Substitutions in a minibinder against ubiquinone biosynthesis O-methyltransferase

The target is ubiquinone biosynthesis O-methyltransferase from the Terrabacteria group.

Target sequence: MNLNELYERFEEDKRLNTNKANSIEFLTSISYIDKFLKKGMKILDIGAGTGAYSIYYASKGYDVTAVEPVEKNLEVIKAKALDKNLKINIQQGNALDLSHLPAESFDVVLCFGPLYHVDTDEKKLKCIEETKRVCKKNGKIFYAYLSNDMVFITESILYNKEYLGGPHYDHNTFKLADMPFCFMTVSHMEHLMELSKLKEVKHFAADGLSELLSEKINTFNEEQFKEWFRFHLYTCEKKELLGYSNHIVFIAEKQN

Starting minibinder: MGNVTEEEAVARLVEEVAGIDDEKELEFKVAELVGVHFSPPLFFKNFKKVRHRGQKLRKERRAQ

The two are predicted to dock like this:
């Protein structure tokens, strides 16, 4: 199998054949994004990757702009858009410099991924300021981040028990080593939002315990999974549970 | 159905990174390769999987 065949097969399987546990993050995120969308709204997808959100919202008729730094990912988005006969404004770029995009142009800004890949608060705040600039007044900005505490759990339990006592975290604070992924606590994220003068609209656990419990969740029938997902939605905004989600999303509103 | 499963893709990436001696270089290469092959919802999970298996394979080969 050459790389192109591998990539196309995997992307098709991801869309159509992902398992129940893996779908919870995407399903949760779109259920929240949909609450803020009206016909004719413009969506910016920053760090679009291979285009899961961009393709989804373009297929629903929204005006979508996708920004992605990796050329190979841009080609995947273009191929998907062509195959589905979708119009998406696809641009190469990164979250630290959106100067090619005009200020106050987007109703909804998705920042899913960029905060996982910048290792200082200075870089994180620069990313946040760029997203604020391109967002319309009263627009919504969705920031995804990785939970320091849940990642400690999943690394230890699912992948490598030698993670416990190992070199990948500060043994006094439990702060995980950054890069190539960067991790935050809930209070760290709330502090950055306060410094950026962004109003909290919602703060939710995108996947909760889904990775940790995937083996069991993947045995559920459709009715059981629907009820499990309903329970997840009931719990996903509970502040005391946010840190026990691998992916957490802060929904910010840009003030006047 | 398709020609390559998620596990087959993972196995190929594991082979590709197992020859990298430097631990940090390995981690960055895994993140690069996983980002090309997996959607954002699966990206971090498969990063952890490929990194772990690649580190294990490297250790096994060095022990020989």

All structures here are predictions, and every change in binding is a computational model's estimate rather than a measurement.

The first candidate is F44->N, in the binder's third helix, where the phenylalanine sits among the target's L146, V151, F181, F183 and H247. The modelled interaction gets weaker, and the variant cannot be placed on the target with confidence. A small polar amide is probably a poor substitute for an aromatic ring in this largely hydrophobic pocket. The starting design remains the incumbent, the best design so far.

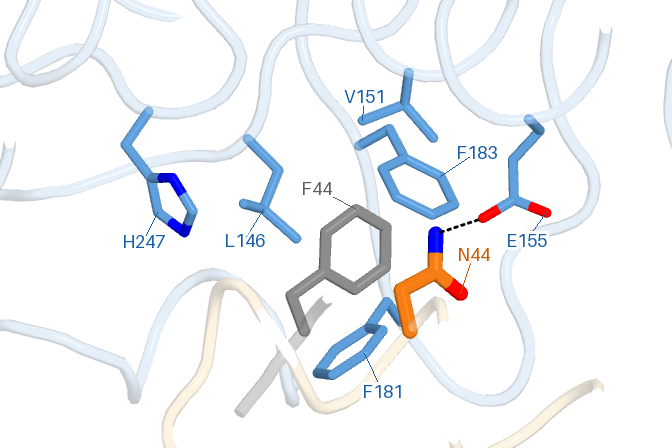
F44->N near target L146, V151, F181, F183 and H247, with the old side chain gray, the new one orange and target residues blue. Here and below, any dashes link polar atoms that lie close in one sampled model; the text follows the consensus of the predictions, so the two can differ.

L42->Q, in the same helix, replaces a leucine that rests against the target's N22. Predicted binding is essentially unchanged, so the substitution is not kept. The glutamine only grazes target L16, while the binder shifts and its S39 gains hydrogen bonds to target T50 and the backbone of A52. Either the leucine contributes little, or the new bonds offset its loss.

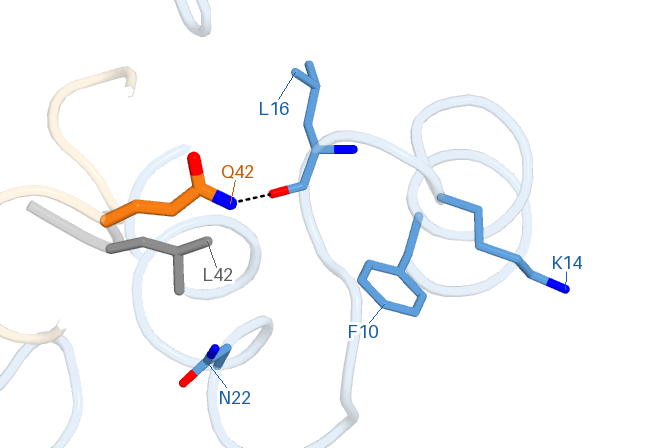
L42->Q with target F10, K14, L16 and N22.

Further along the third helix, R51->H changes an arginine that forms a salt bridge with the target's E155. The result is a weaker modelled interaction, with no reliable pose. Histidine is shorter and mostly uncharged at neutral pH, so it presumably lacks both the reach and the charge to pair with that glutamate.

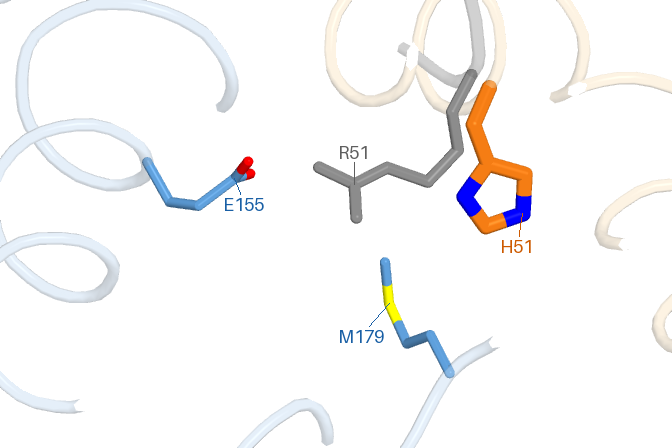
R51->H beside target E155 and M179.

In the second helix, E27->F replaces a glutamate lying against the target's P180. This weakens the computed interaction and leaves the binder's placement uncertain. Aromatic rings often stack well on proline, but this site may lack the room or the right angle, and there are no dependable contacts to settle the question.

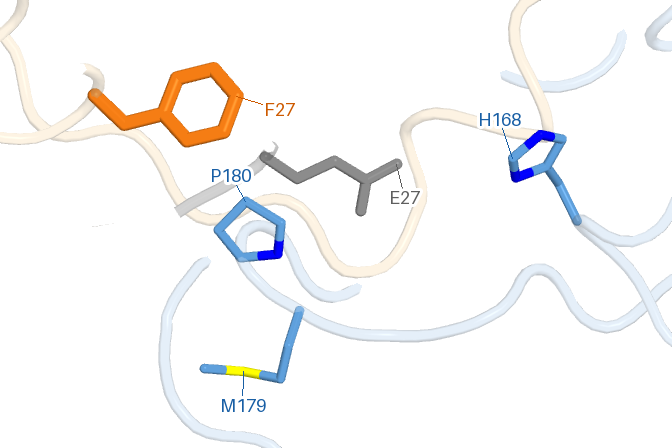
E27->F, with the variant laid onto the incumbent's pose, near target H168, M179 and P180.

The candidate F47->H alters a third-helix ring that contacts the target's P180 and F181. The modelled interaction comes out weaker than the incumbent's, and no convincing arrangement of the complex emerges. Histidine keeps a flat ring but is smaller and more polar, which suggests that this patch favors a broad nonpolar face.

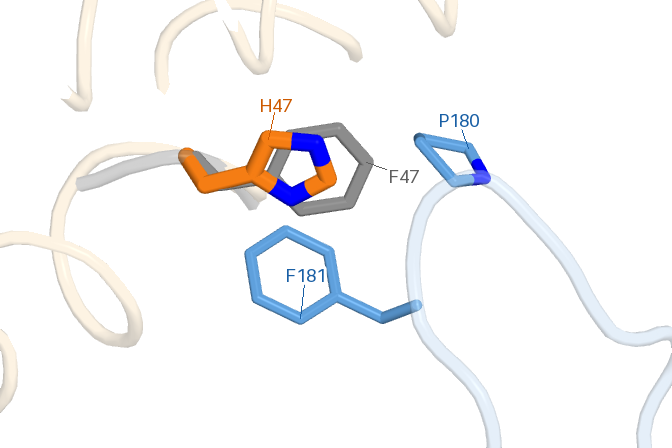
F47->H, superimposed on the incumbent's pose, with target P180 and F181.

R12->Y lies in the first helix, at a position with no consistent target contact. Predicted binding weakens, and the variant has no well-defined pose. The contacts do not explain this. An effect on the binder's own fold or overall charge is possible.

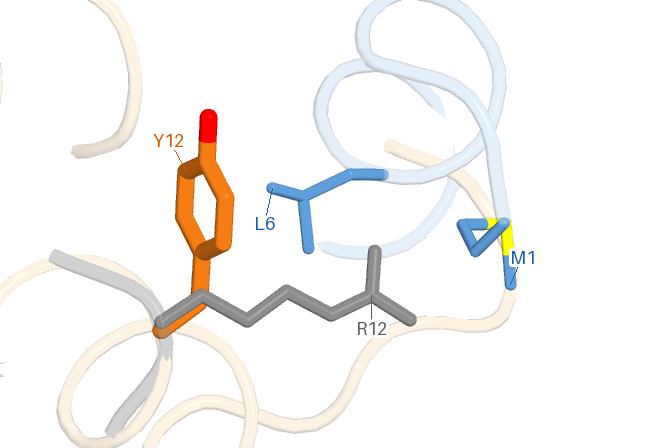
R12->Y, overlaid on the incumbent's pose, with target M1 and L6.

Back in the third helix, K45->L replaces a lysine that hydrogen-bonds to the target's N22 and lies against E211. The modelled interaction gets stronger, and this candidate becomes the incumbent. Leucine gives up the hydrogen bond but still touches E211, and the pose shifts so that binder P41 meets target E25. The useful part of the lysine may have been its hydrocarbon stem, which leucine mimics with a less flexible, helix-friendly side chain and no charge to desolvate.

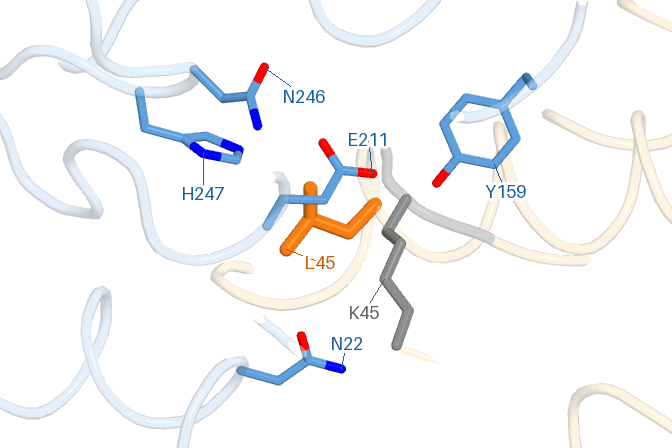
K45->L among target N22, Y159, E211, N246 and H247.

With L45 in place, P41->I changes a proline near the start of the third helix that contacts the target's E25 and F26. The computed interaction becomes far weaker, and the binder can no longer be positioned reliably. Proline restrains the backbone and suits the first turn of a helix, so a bulkier, branched isoleucine may disturb both the local shape and its fit to the target.

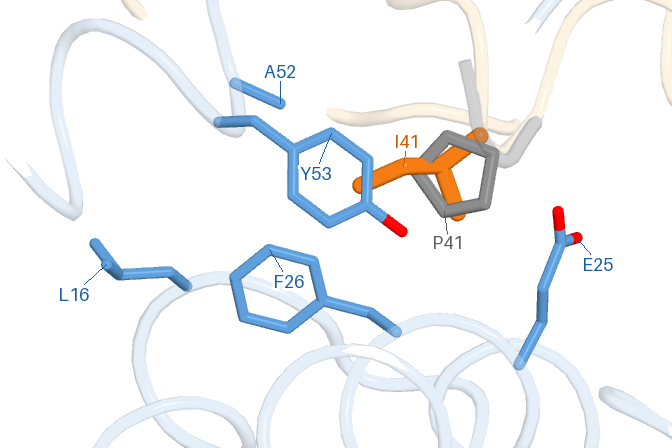
P41->I with target L16, E25, F26, A52 and Y53.

L45->S revisits the leucine resting on the target's E211. Relative to the incumbent, the modelled interaction weakens. Serine makes only glancing contact with target Y159 and E211, and binder E6 loses a hydrogen bond to target T18. Serine is uncharged too, so leucine's advantage probably involves nonpolar bulk as well as any benefit from removing the lysine's charge.

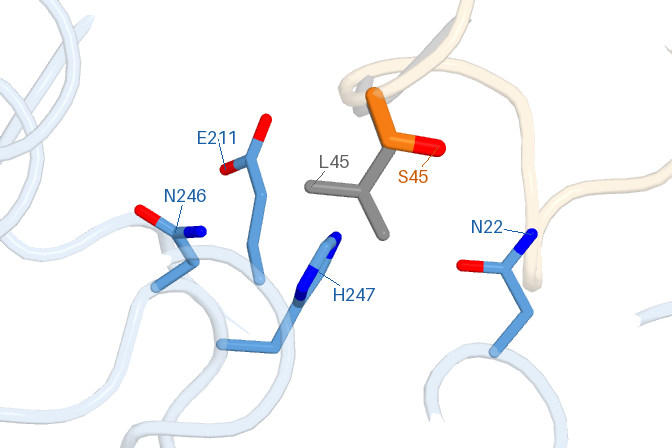
L45->S near target N22, E211, N246 and H247.

S39->D falls in the loop leading into the third helix, where the serine touches the target's T50 and A52 and hydrogen-bonds to T50 through both backbone and side chain. The modelled interaction strengthens, making K45->L + S39->D the incumbent. Aspartate preserves the bonds to T50, adds one to the backbone of A52, contacts target L16 and forms a salt bridge with target K80. Elsewhere, binder E23 loses a hydrogen bond to target H168, and binder P41 leaves target E25. Those losses seem to be outweighed by a carboxylate that can accept hydrogen bonds while pairing with a nearby positive charge.

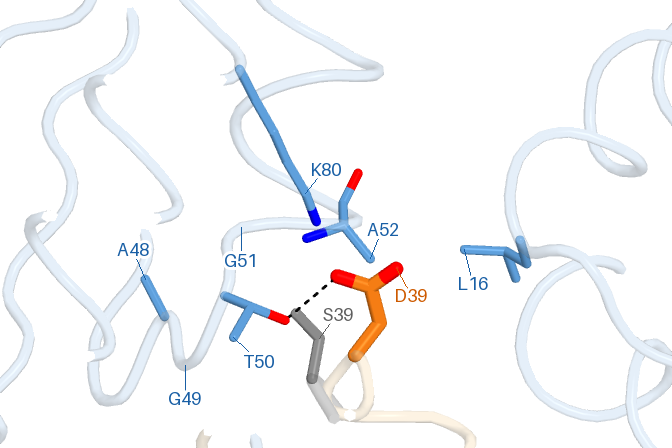
S39->D with target L16, T50, A52 and K80.

On that background, F43->V replaces a third-helix phenylalanine that lies against the target's H117 and F181. Predicted binding grows stronger, and the substitution joins the other two in the incumbent. Valine keeps the F181 contact but not the one with H117. Binder K24 now hydrogen-bonds to the backbone of target M179, and binder K48 and H52 gain contact with target E155 and N160 respectively, although binder P41 loses target A52. The smaller side chain plausibly lets the binder seat better as a whole, despite touching less itself.

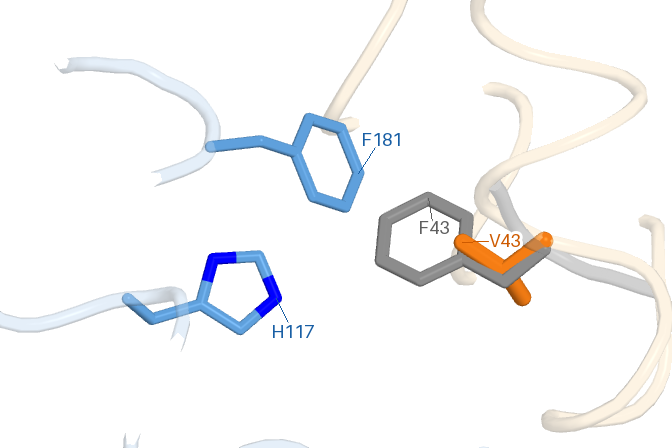
F43->V beside target H117 and F181.

V36->L lengthens a side chain at the end of the second helix that leans on the target's K72. The modelled interaction holds about level, and the incumbent keeps its valine. Leucine touches the same lysine, and the backbone of binder G35 picks up a hydrogen bond to target N73. The extra carbon apparently finds little more to cover.

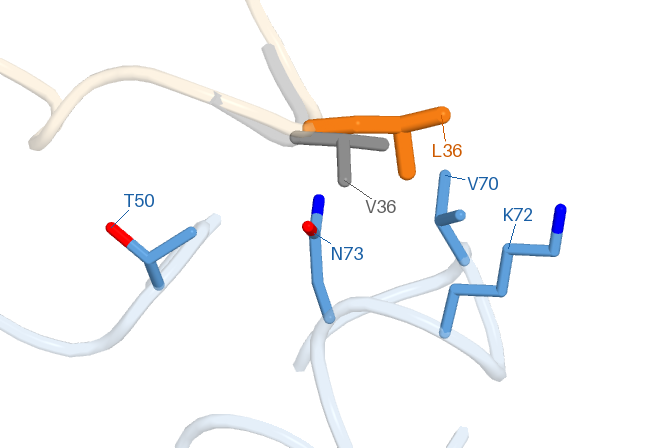
V36->L with target T50, V70, K72 and N73.

H52->Q changes a third-helix histidine that contacts the target's Y159 and N160 and hydrogen-bonds to the Y159 backbone. Here the computed interaction is weaker. Glutamine still touches Y159, but the hydrogen bond and the N160 contact are gone, and a new contact between binder P40 and target A52 does not make up for them. Glutamine can donate hydrogen bonds too, so the histidine's rigid ring likely helps by holding its donor in position.

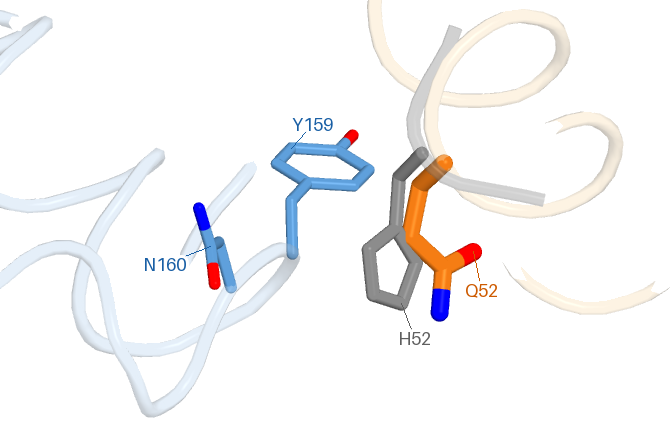
H52->Q next to target Y159 and N160.

D39->G returns to the loop aspartate, which in the incumbent touches the target's L16 and A52, hydrogen-bonds to T50 and pairs with K80. The modelled interaction weakens sharply. Glycine merely brushes target G49 and T50. The effect also spreads, as binder K24, F38 and L42 lose their respective links to target M179, T50 and T18, while binder E6, G35 and P40 find new partners. Taken with the serine result, this suggests that the loop benefits from a hydrogen-bonding side chain, preferably an acidic one. Glycine's flexibility may add to the cost.

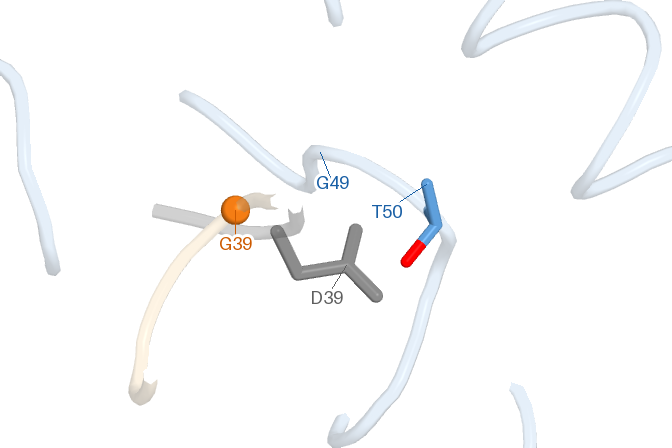
D39->G, with the old binder laid onto the new pose, near target G49 and T50.

K48->Y replaces a third-helix lysine that hydrogen-bonds to the target's T154 and N246, lies along E155 and Y159, and forms a salt bridge with E211. Predicted binding is much weaker, and the variant has no trustworthy pose. An ammonium group on a slender chain suits this acidic, polar site, whereas tyrosine brings no positive charge and may be too broad to fit.

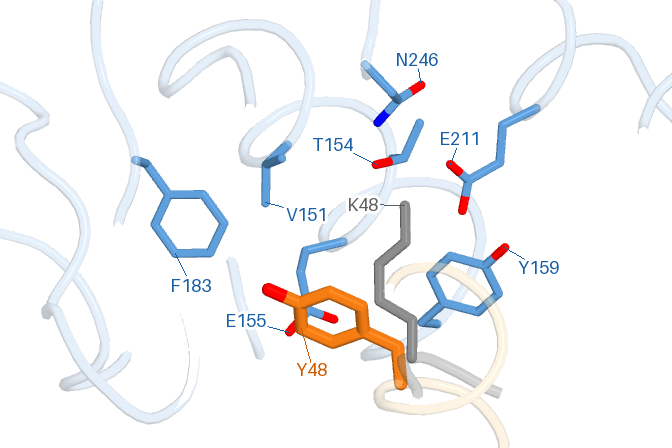
K48->Y among target T154, E155, Y159, E211 and N246.

K48->V puts a short, branched side chain in place of that same lysine, the partner of the target's T154, N246 and E211. The modelled interaction is far weaker than the incumbent's. Valine touches only target Y159, with neither the hydrogen bonds nor the salt bridge. Binder K24 also loses its bond to target M179, and new contacts from binder E6, G35 and P40 do not compensate. Since a large and a small neutral residue both fare so poorly, the lysine's combination of reach and charge is probably what matters.

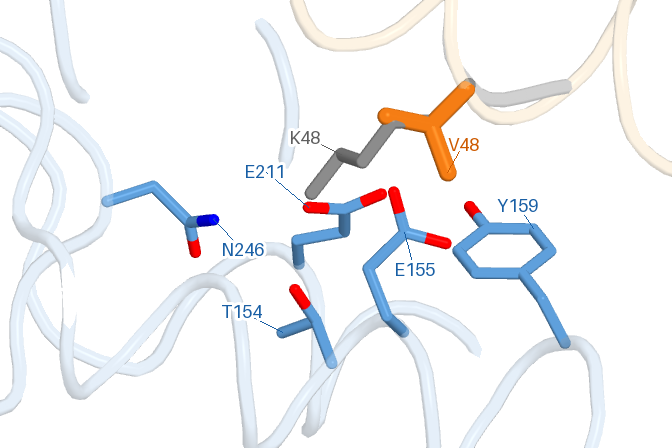
K48->V with target T154, E155, Y159, E211 and N246.

The best design of the series carries S39->D + F43->V + K45->L. Its modelled interaction is far stronger than the starting design's, and its interface is predicted with confidence.

Final sequence: MGNVTEEEAVARLVEEVAGIDDEKELEFKVAELVGVHFDPPLVFLNFKKVRHRGQKLRKERRAQ

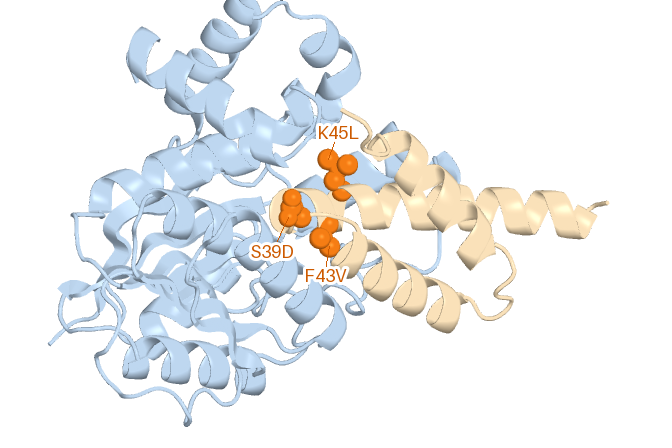
The whole final complex, with the target pale blue, the binder pale orange and the side chains that differ from the start as orange spheres.

The predictions favor a binder that engages this target mainly through its third helix and the loop before it. On the nonpolar side, they prefer phenylalanine at binder position 44, in the pocket formed by target L146, V151, F181, F183 and H247, and at 47, against target P180 and F181. They also favor proline at 41 and leucine's nonpolar bulk at 45, while at 43 a compact valine does better than phenylalanine.

On the polar side, the predictions favor side chains matched to the target in charge and length. These are binder D39 for target T50 and K80, binder K48 for target T154, N246 and E211, binder R51 for target E155, and binder H52 for the backbone of target Y159. Binder positions 36 and 42 each tolerate the one alternative tried.

The changes predicted to weaken binding most are loss of the proline at 41, glycine at 39 and neutral replacements at 48. The predictions also argue against more polar residues at 44, 45 and 47, histidine at 51, glutamine at 52, and the aromatic rings tried at 12 and 27.